# Reshaping a minibinder against Bartonella henselae peptide deformylase

This site on Bartonella henselae peptide deformylase posed a mixed chemical problem. Its loops and helices presented nonpolar side chains among charged residues and accessible backbone groups, so a binder had to cover a greasy surface without leaving polar groups buried and unpaired. All structures and binding effects described here were computed, not measured.

Target sequence: MPMRPLVIVPDPILREISKPVEYIDSAVQKLADDMLETMYHAQGVGLAAIQIGIPLRMLVLDVSRNDEQKNPLVIINPEVLWLSDERNIYKEGCLSIPEYFAEVERPKRLCVRYQNREGKQTEIEADDLLATCLQHEIDHLNGRLFIDYLSKIKRDMVIRKFKKRAKEKNTQEAVL

Starting 75-residue minibinder: EYVIYVLPIEDYYLAVIYSRDPDASPDSWRMRRFKGRPVAPGLLEVYEVIGGEEIPLDRRMSRAEFEAFAERVAR

Computed backbone of the complex, before any changes:
């Protein structure tokens, strides 16, 4: 019931610039819960609000590798304070680009200032997987996808593939 | 079946409506988005957002009427 449908490439909604959350009220709390449930149901490690069609600067993460304990983070109005010069490479996927993965190089560490769901301003220093996940989800808030880091040819091939999938879903293959 | 959000977004109100398509798979949902832009105190001008474009509905309503409108669209 709280699961929301995901926005899939090439939907232009994914390119929208998300706007600040001005008040963290009961509607925002409901949205946070629904985003977490959507993320867990889809077996993702992160989700941005724009991926369910809502252009608010809000994201959720859980980078736990074990199913023993959930450790969710709700991050509202994030601001990157610094990025490390040191970089690393992760094989990234995206719930909005299903079944596609590619290596992406990003800063290894960063510091993010944000509001938690209680409205308290706080900071997190992240490295490795958490750093990659934070940067990936913050990119969504700015209308950027991880495929934007690939060559133009590769990115265009991915977009063409998903345009074809969308066309085939709407029209059964013609039988002549 | 449907789910509705009505949210303030900087300089407009956004209604996002999810509804299930009964002719598709059980997990197939449709999304409709409407913007209510303030044009006077207590008065919104309403648009549907389709493919990144704002399509005027040529209707004005209060915020409360906008929330009720979203409910009617969802049903």
């Amino acid at each position: 019931m709280p699961m929301r449908p995901l926005v899939i490439v090439p939907d232009p909604i994914l390119r929208e610039i998300s706007k600040p959350v001005e008040y963290i009220d009961s509607a925002v709390q409901k949205l946070a819960d629904d985003m977490l449930e959507t993320m867990y149901h889809a077996q993702g490690v992160g989700l941005a609000a724009i991926q369910i069609g809502i252009p608010l600067r809000m994201l959720v993460l859980d980078v736990s590798r074990n199913d023993e304990q959930k450790n969710p983070l709700v991050i509202i109005n994030p601001e990157v304070l610094w990025l490390s010069d040191e970089r690393n490479i992760y094989k990234e996927g995206c719930l909005s680009i299903p079944e596609y993965f590619a290596e992406v190089e990003r800063p290894k560490r960063l510091c993010v200032r944000y509001q938690n769901r209680e409205g308290k301003q706080t900071e997190i220093e992240a490295d490795d997987l958490l750093a990659t996940c934070l940067q990936h989800e913050i990119d969504h808030l700015n209308g950027r996808l991880f495929i934007d880091y690939l060559s133009k040819i590769k990115r265009d091939m991915v977009i063409r593939k998903f345009k074809k999938r969308a066309k085939e879903k709407n029209t059964q293959e013609a039988v002549l | 079946e449907y789910v509705i959000y009505v949210l303030p977004i900087e300089d407009y109100y956004l209604a996002v409506i999810y509804s299930r398509d009964p002719d598709a798979s059980p997990d197939s949902w449709r999304m409709r988005r409407f913007k209510g832009r303030p044009v006077a105190p207590g008065l919104l001008e309403v648009y549907e957002v389709i493919g990144g474009e704002e399509i005027p509905l040529d209707r004005r309503m209060s915020r409360a009427e906008f929330e009720a409108f979203a409910e009617r669209v969802a049903r």

The binder met the site with three strands. On the first, Y5 hydrogen-bonded to target R4 and D34 and lay against target L31 and I54. Each round modified the incumbent, meaning the best design up to that point.

## Round 1: S19T

Binder S19, on the second strand, had no lasting contact with the target. With threonine there, the design ranked about the same, and the change was not kept. T19 also stayed out of the interface, which probably explained the indifference.

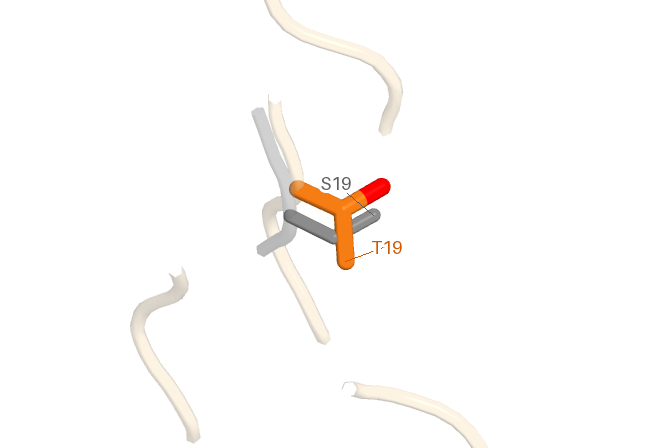
S19T, with the old side chain gray and the new one orange; target residues, blue in close-ups, are too distant to appear here. Each close-up shows one of several predicted models, with close polar atoms joined by dashes; a bond that most other predictions lack is treated as absent in the text.

## Round 2: V16H

Second-strand V16 only grazed target G53 and I54. Histidine was predicted to weaken binding. It fitted more closely against both and hydrogen-bonded to the target I52 backbone, but binder R33 lost its salt bridge to target E16. The larger ring may have made its contacts at its neighbours' expense.

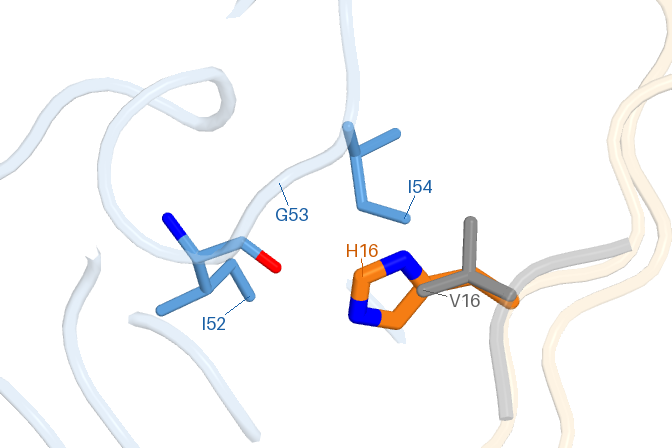
V16H beside target I52, G53 and I54.

## Round 3: I9M and L14V

First-strand I9 rested against target K19 and L56, and second-strand L14 against target P55. Computed binding went down with the pair. M9 traded L56 for P55, V14 still reached P55, and binder E10 lost its salt bridge to K19. Altered nonpolar shape was a plausible cause, though neither change was isolated.

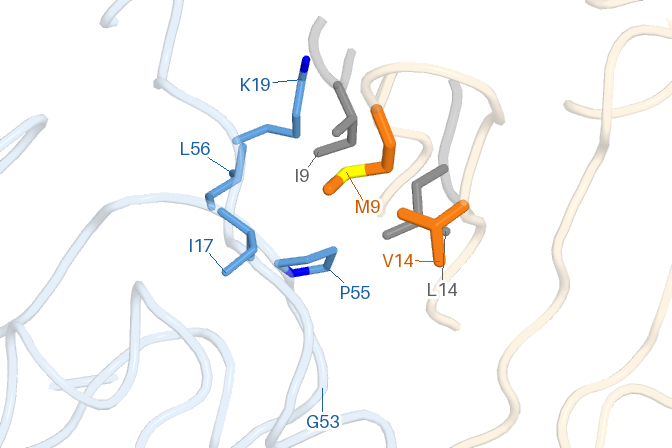
I9M and L14V with target I17, K19, G53, P55 and L56.

## Round 4: R33V

On the third strand, R33 lay along target I13, formed a salt bridge with E16 and hydrogen-bonded to the G53 backbone. The valine variant ranked far worse and could not be placed reliably on the target. A short hydrocarbon presumably could not replace arginine's reach, charge and hydrogen-bond donors.

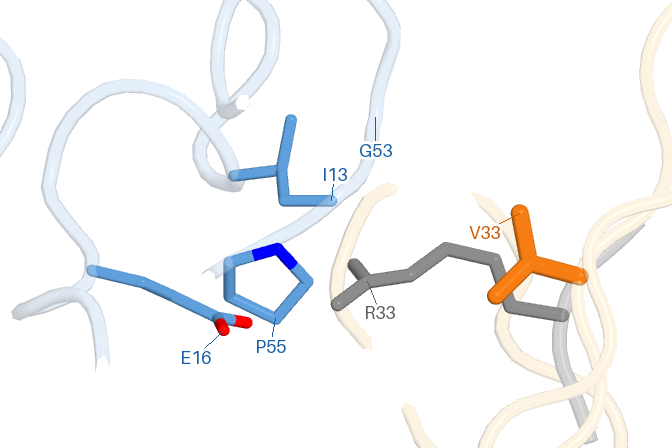
R33V with target I13, E16, G53 and P55.

## Round 5: M31F and E45Q

Third-strand M31 contacted target I13 and G53, while fourth-strand E45 had no regular partner. Together the changes were predicted to weaken binding greatly, and the bound arrangement became uncertain. A rigid ring may have fitted poorly where flexible methionine sat, but E45Q could not be excluded.

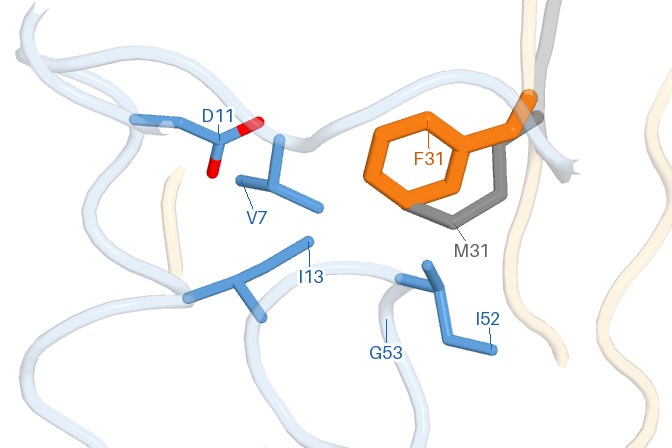
M31F with target V7, D11, I13, I52 and G53.

## Round 6: L7E

First-strand L7 sat against target I54. Glutamate sent computed binding sharply down, leaving no dependable model of the complex. The likely cost was drawing a charge out of water onto a nonpolar surface.

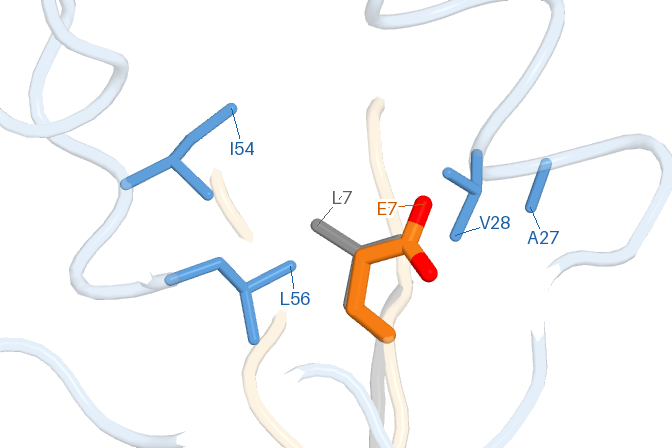
L7E, overlaid on the earlier design's pose, with target A27, V28, I54 and L56.

## Round 7: E10G

Loop residue E10 leaned on target K19 and formed a salt bridge with it. Glycine ranked better, and this design became the incumbent. G10 only skimmed target K19 and E22, while binder I9 gained contact with target P55. A freer backbone may have let I9 settle, and an exposed salt bridge is often worth little.

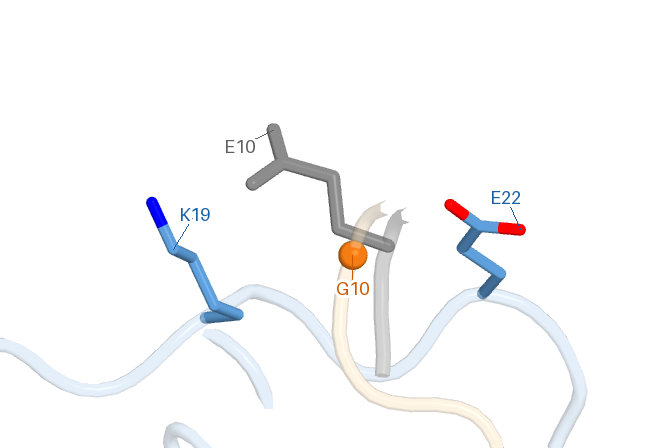
E10G near target K19 and E22.

## Round 8: L7I and W29S

Binder L7 met target I54, and third-strand W29 now covered target P2 and P5. The double change ranked worse. I7 reached both I54 and L56, but S29 kept only P5, and binder R33 lost its hydrogen bond to target G53. Removing the broad ring may have outweighed any gain at position 7.

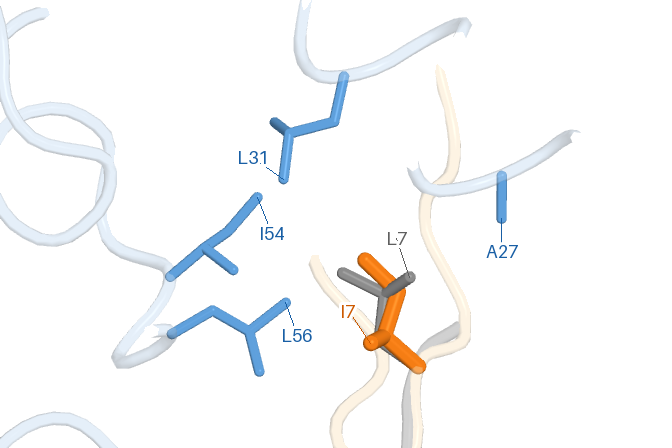
L7I with target A27, L31, I54 and L56.

## Round 9: I9L and R33F

Binder I9 touched target K19, P55 and L56, while R33 engaged target I13, E16 and G53. Computed binding fell steeply, and no trustworthy placement emerged. Like valine, phenylalanine could form neither of arginine's polar links, a likely explanation, although I9L may have contributed.

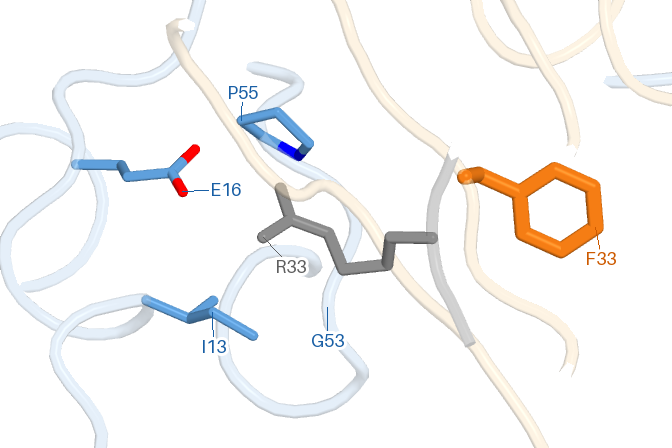
R33F, superimposed on the earlier design's pose, with target I13, E16, G53 and P55.

## Round 10: Y12H and L14Q

On the second strand, Y12 brushed target P55 and L14 pressed against it. These changes were predicted to weaken binding. H12 made no persistent contact, Q14 scarcely reached P55, and binder M31 and R33 lost their links to target G53. The more polar pair probably made a poorer cover for the proline ring.

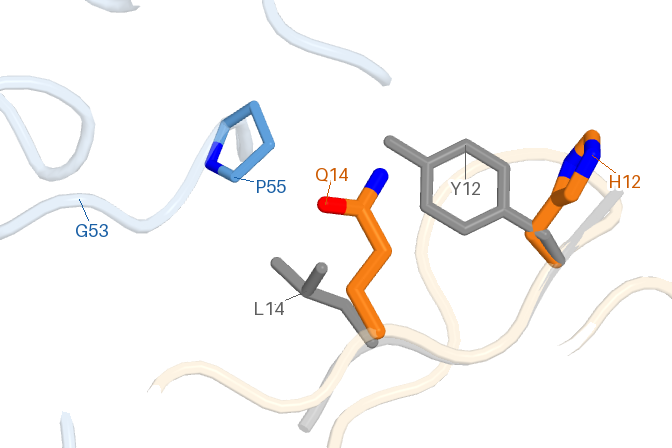
L14Q and Y12H with target G53 and P55.

## Round 11: P8K and G52A

First-strand P8 had marginal contact with target L56, as did the binder's loop residue G52 with target P12. The ranking hardly moved, so the incumbent stayed. K8 formed a salt bridge with target E22, and A52 remained marginal. Competition from water may have left the new charge pair little net value.

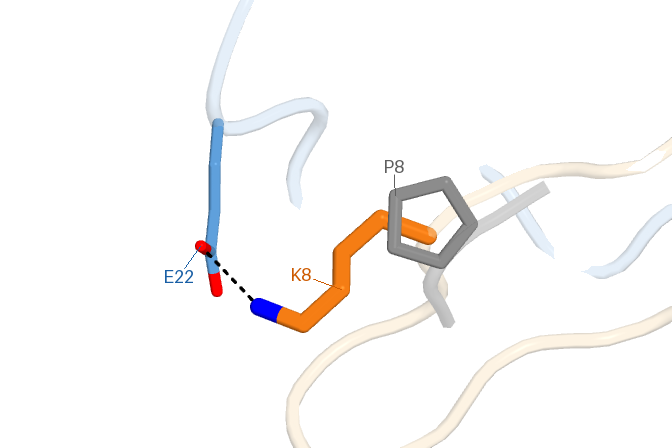
P8K with target E22.

## Round 12: Y18N

Second-strand Y18 lay against target R4 and P5 and hydrogen-bonded to the I52 backbone. Asparagine left computed binding essentially level and was not adopted. N18 retained only P5, while binder M31 picked up target V7. The contacts did not clearly explain why the losses cost so little.

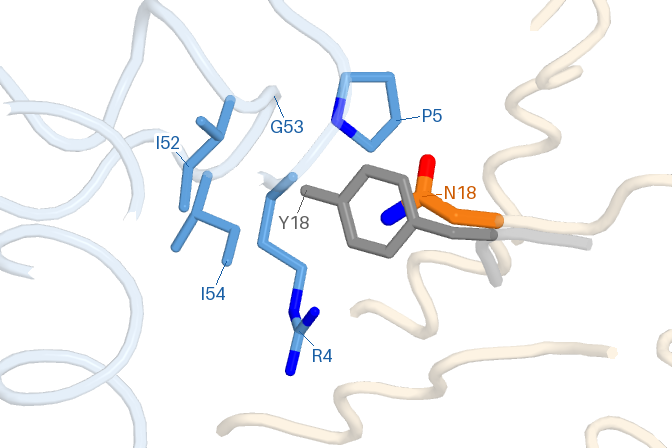
Y18N with target R4, P5, I52, G53 and I54.

## Round 13: Y12K and M31R

Binder Y12 lay at the edge of target P55, and M31 against target G53. This variant ranked far worse. K12 found no stable partner, and R31 made only glancing contacts, including with target V7, D11 and I52. An unpaired charge in largely nonpolar surroundings was a possible cause, though the changes were not separated.

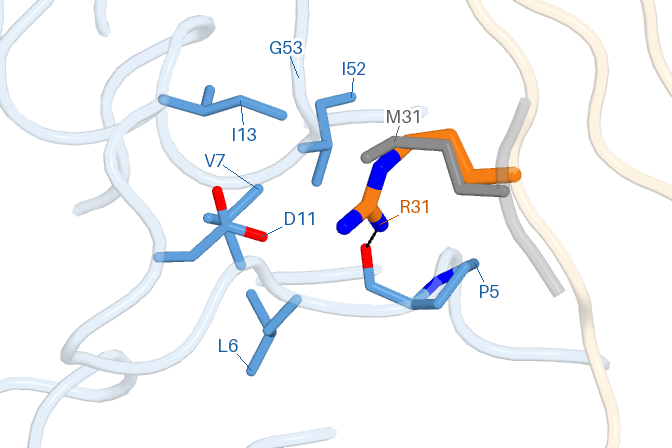
M31R with target P5, L6, V7, D11, I13, I52 and G53.

## Round 14: V3N and R33N

First-strand V3 contacted target R4, and R33 spanned target I13, E16 and G53. The asparagines were predicted to weaken binding severely. N3 kept R4 and added a hydrogen bond to target K30, whereas N33 merely grazed I13. The lost arginine interactions again seemed the likelier cause.

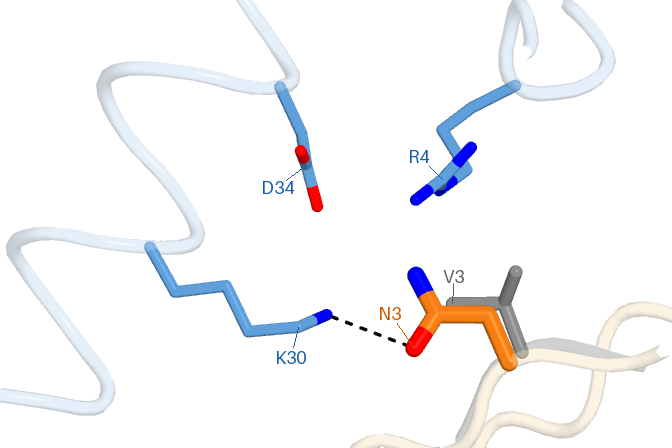
V3N with target R4, K30 and D34.

## Round 15: A24S and W29Y

Loop residue A24 made no consistent contact, while W29 covered target P2 and P5. Computed binding went up, and both changes joined E10G in the incumbent. S24 stayed clear of the target, but Y29 now met target M1, as did binder V3 and Y18. The smaller ring may have made room for the target's N-terminus, although neither change could be credited alone.

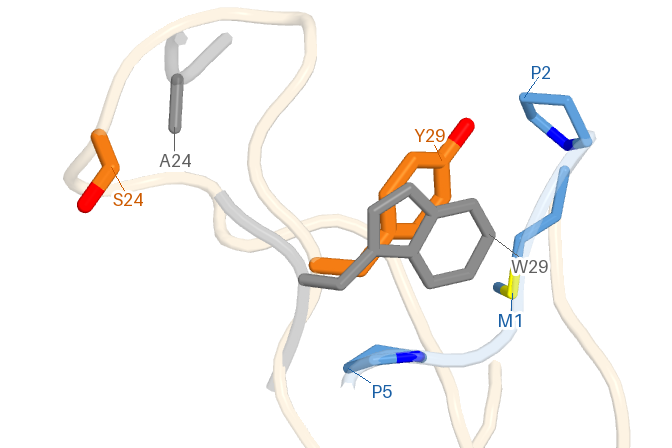
W29Y and A24S with target M1, P2 and P5.

## Round 16: Y18I

Binder Y18 now contacted target M1, R4 and P5, and still bonded to the I52 backbone. Isoleucine ranked far worse. It kept R4 and P5 but lost M1 and the hydrogen bond. Since asparagine had lost that bond harmlessly, the cause may have been isoleucine's branched, nonpolar shape or a greater role for tyrosine once M1 was engaged.

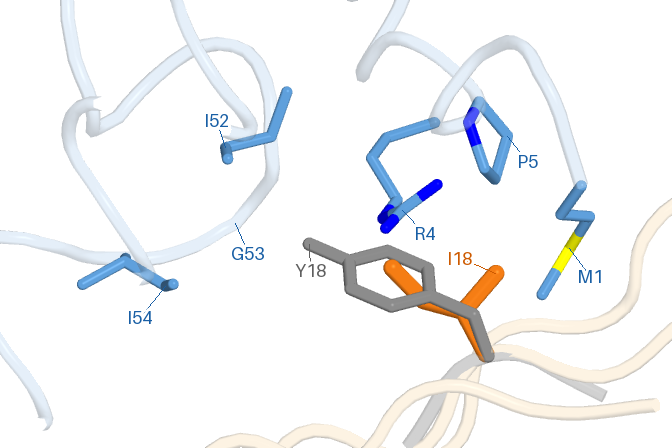
Y18I with target M1, R4, P5, I52, G53 and I54.

## Round 17: Y18F and S19R

Binder Y18 held those same contacts, and S19 lightly brushed target M1. The pair lowered computed binding and was dropped. F18 lay against target P5 and I52 without the hydrogen bond, R19 had no settled partner, and binder V3 and Y29 lost M1. The hydroxyl may have helped organise this cluster, though the added arginine could also have disturbed it.

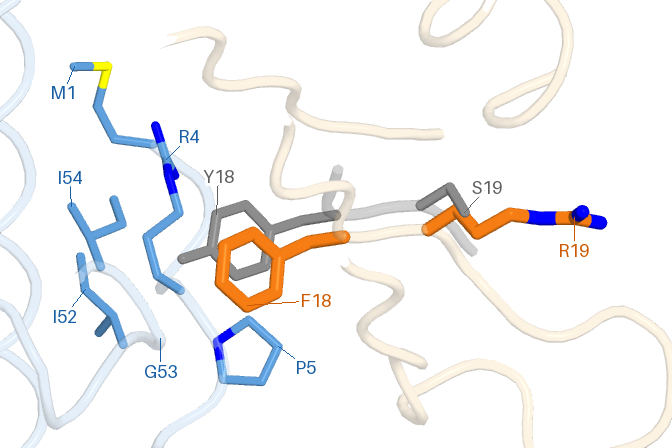
Y18F and S19R with target M1, R4, P5, I52, G53 and I54.

## The design carrying E10G, A24S and W29Y

The round 15 incumbent was the best overall. It ranked far better than the start, with a confidently predicted interface.

Final sequence: EYVIYVLPIGDYYLAVIYSRDPDSSPDSYRMRRFKGRPVAPGLLEVYEVIGGEEIPLDRRMSRAEFEAFAERVAR

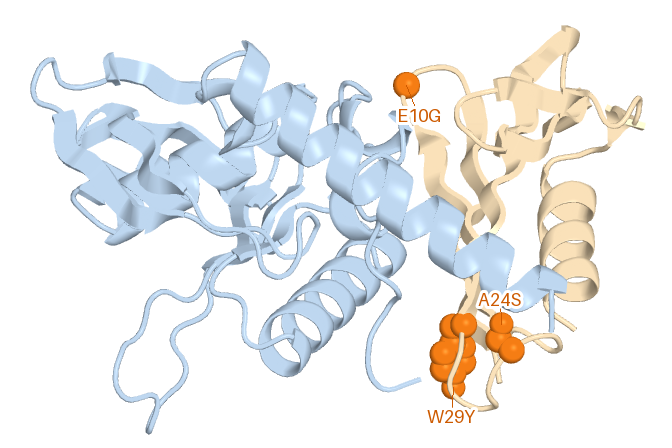
The whole final complex, with the target pale blue, the binder pale orange and side chains that differ from the start as orange spheres.

The predictions favored arginine at binder position 33, reaching target I13, E16 and the G53 backbone; every variant lacking it ranked far worse. They also favored nonpolar cover for target G53 through L56, supplied by binder L7, I9, L14, V16 and M31, although only positions 7 and 16 were changed alone. Binder Y5 retained its hydrogen bonds to target R4 and D34 but was never varied.

Around the target's N-terminus, the preferred arrangement combined binder V3 with tyrosines at 18 and 29. At loop position 10, glycine was favored over a salt-bridging glutamate. The predictions argued against a negative charge at 7, histidine at 16, isoleucine at 18 and, less certainly, a polar residue at 14 or a ring or charge at 31. Added hydrogen bonds and salt bridges were not enough to improve a design, and the changes that raised computed binding extended nonpolar contact while leaving R33's interactions intact.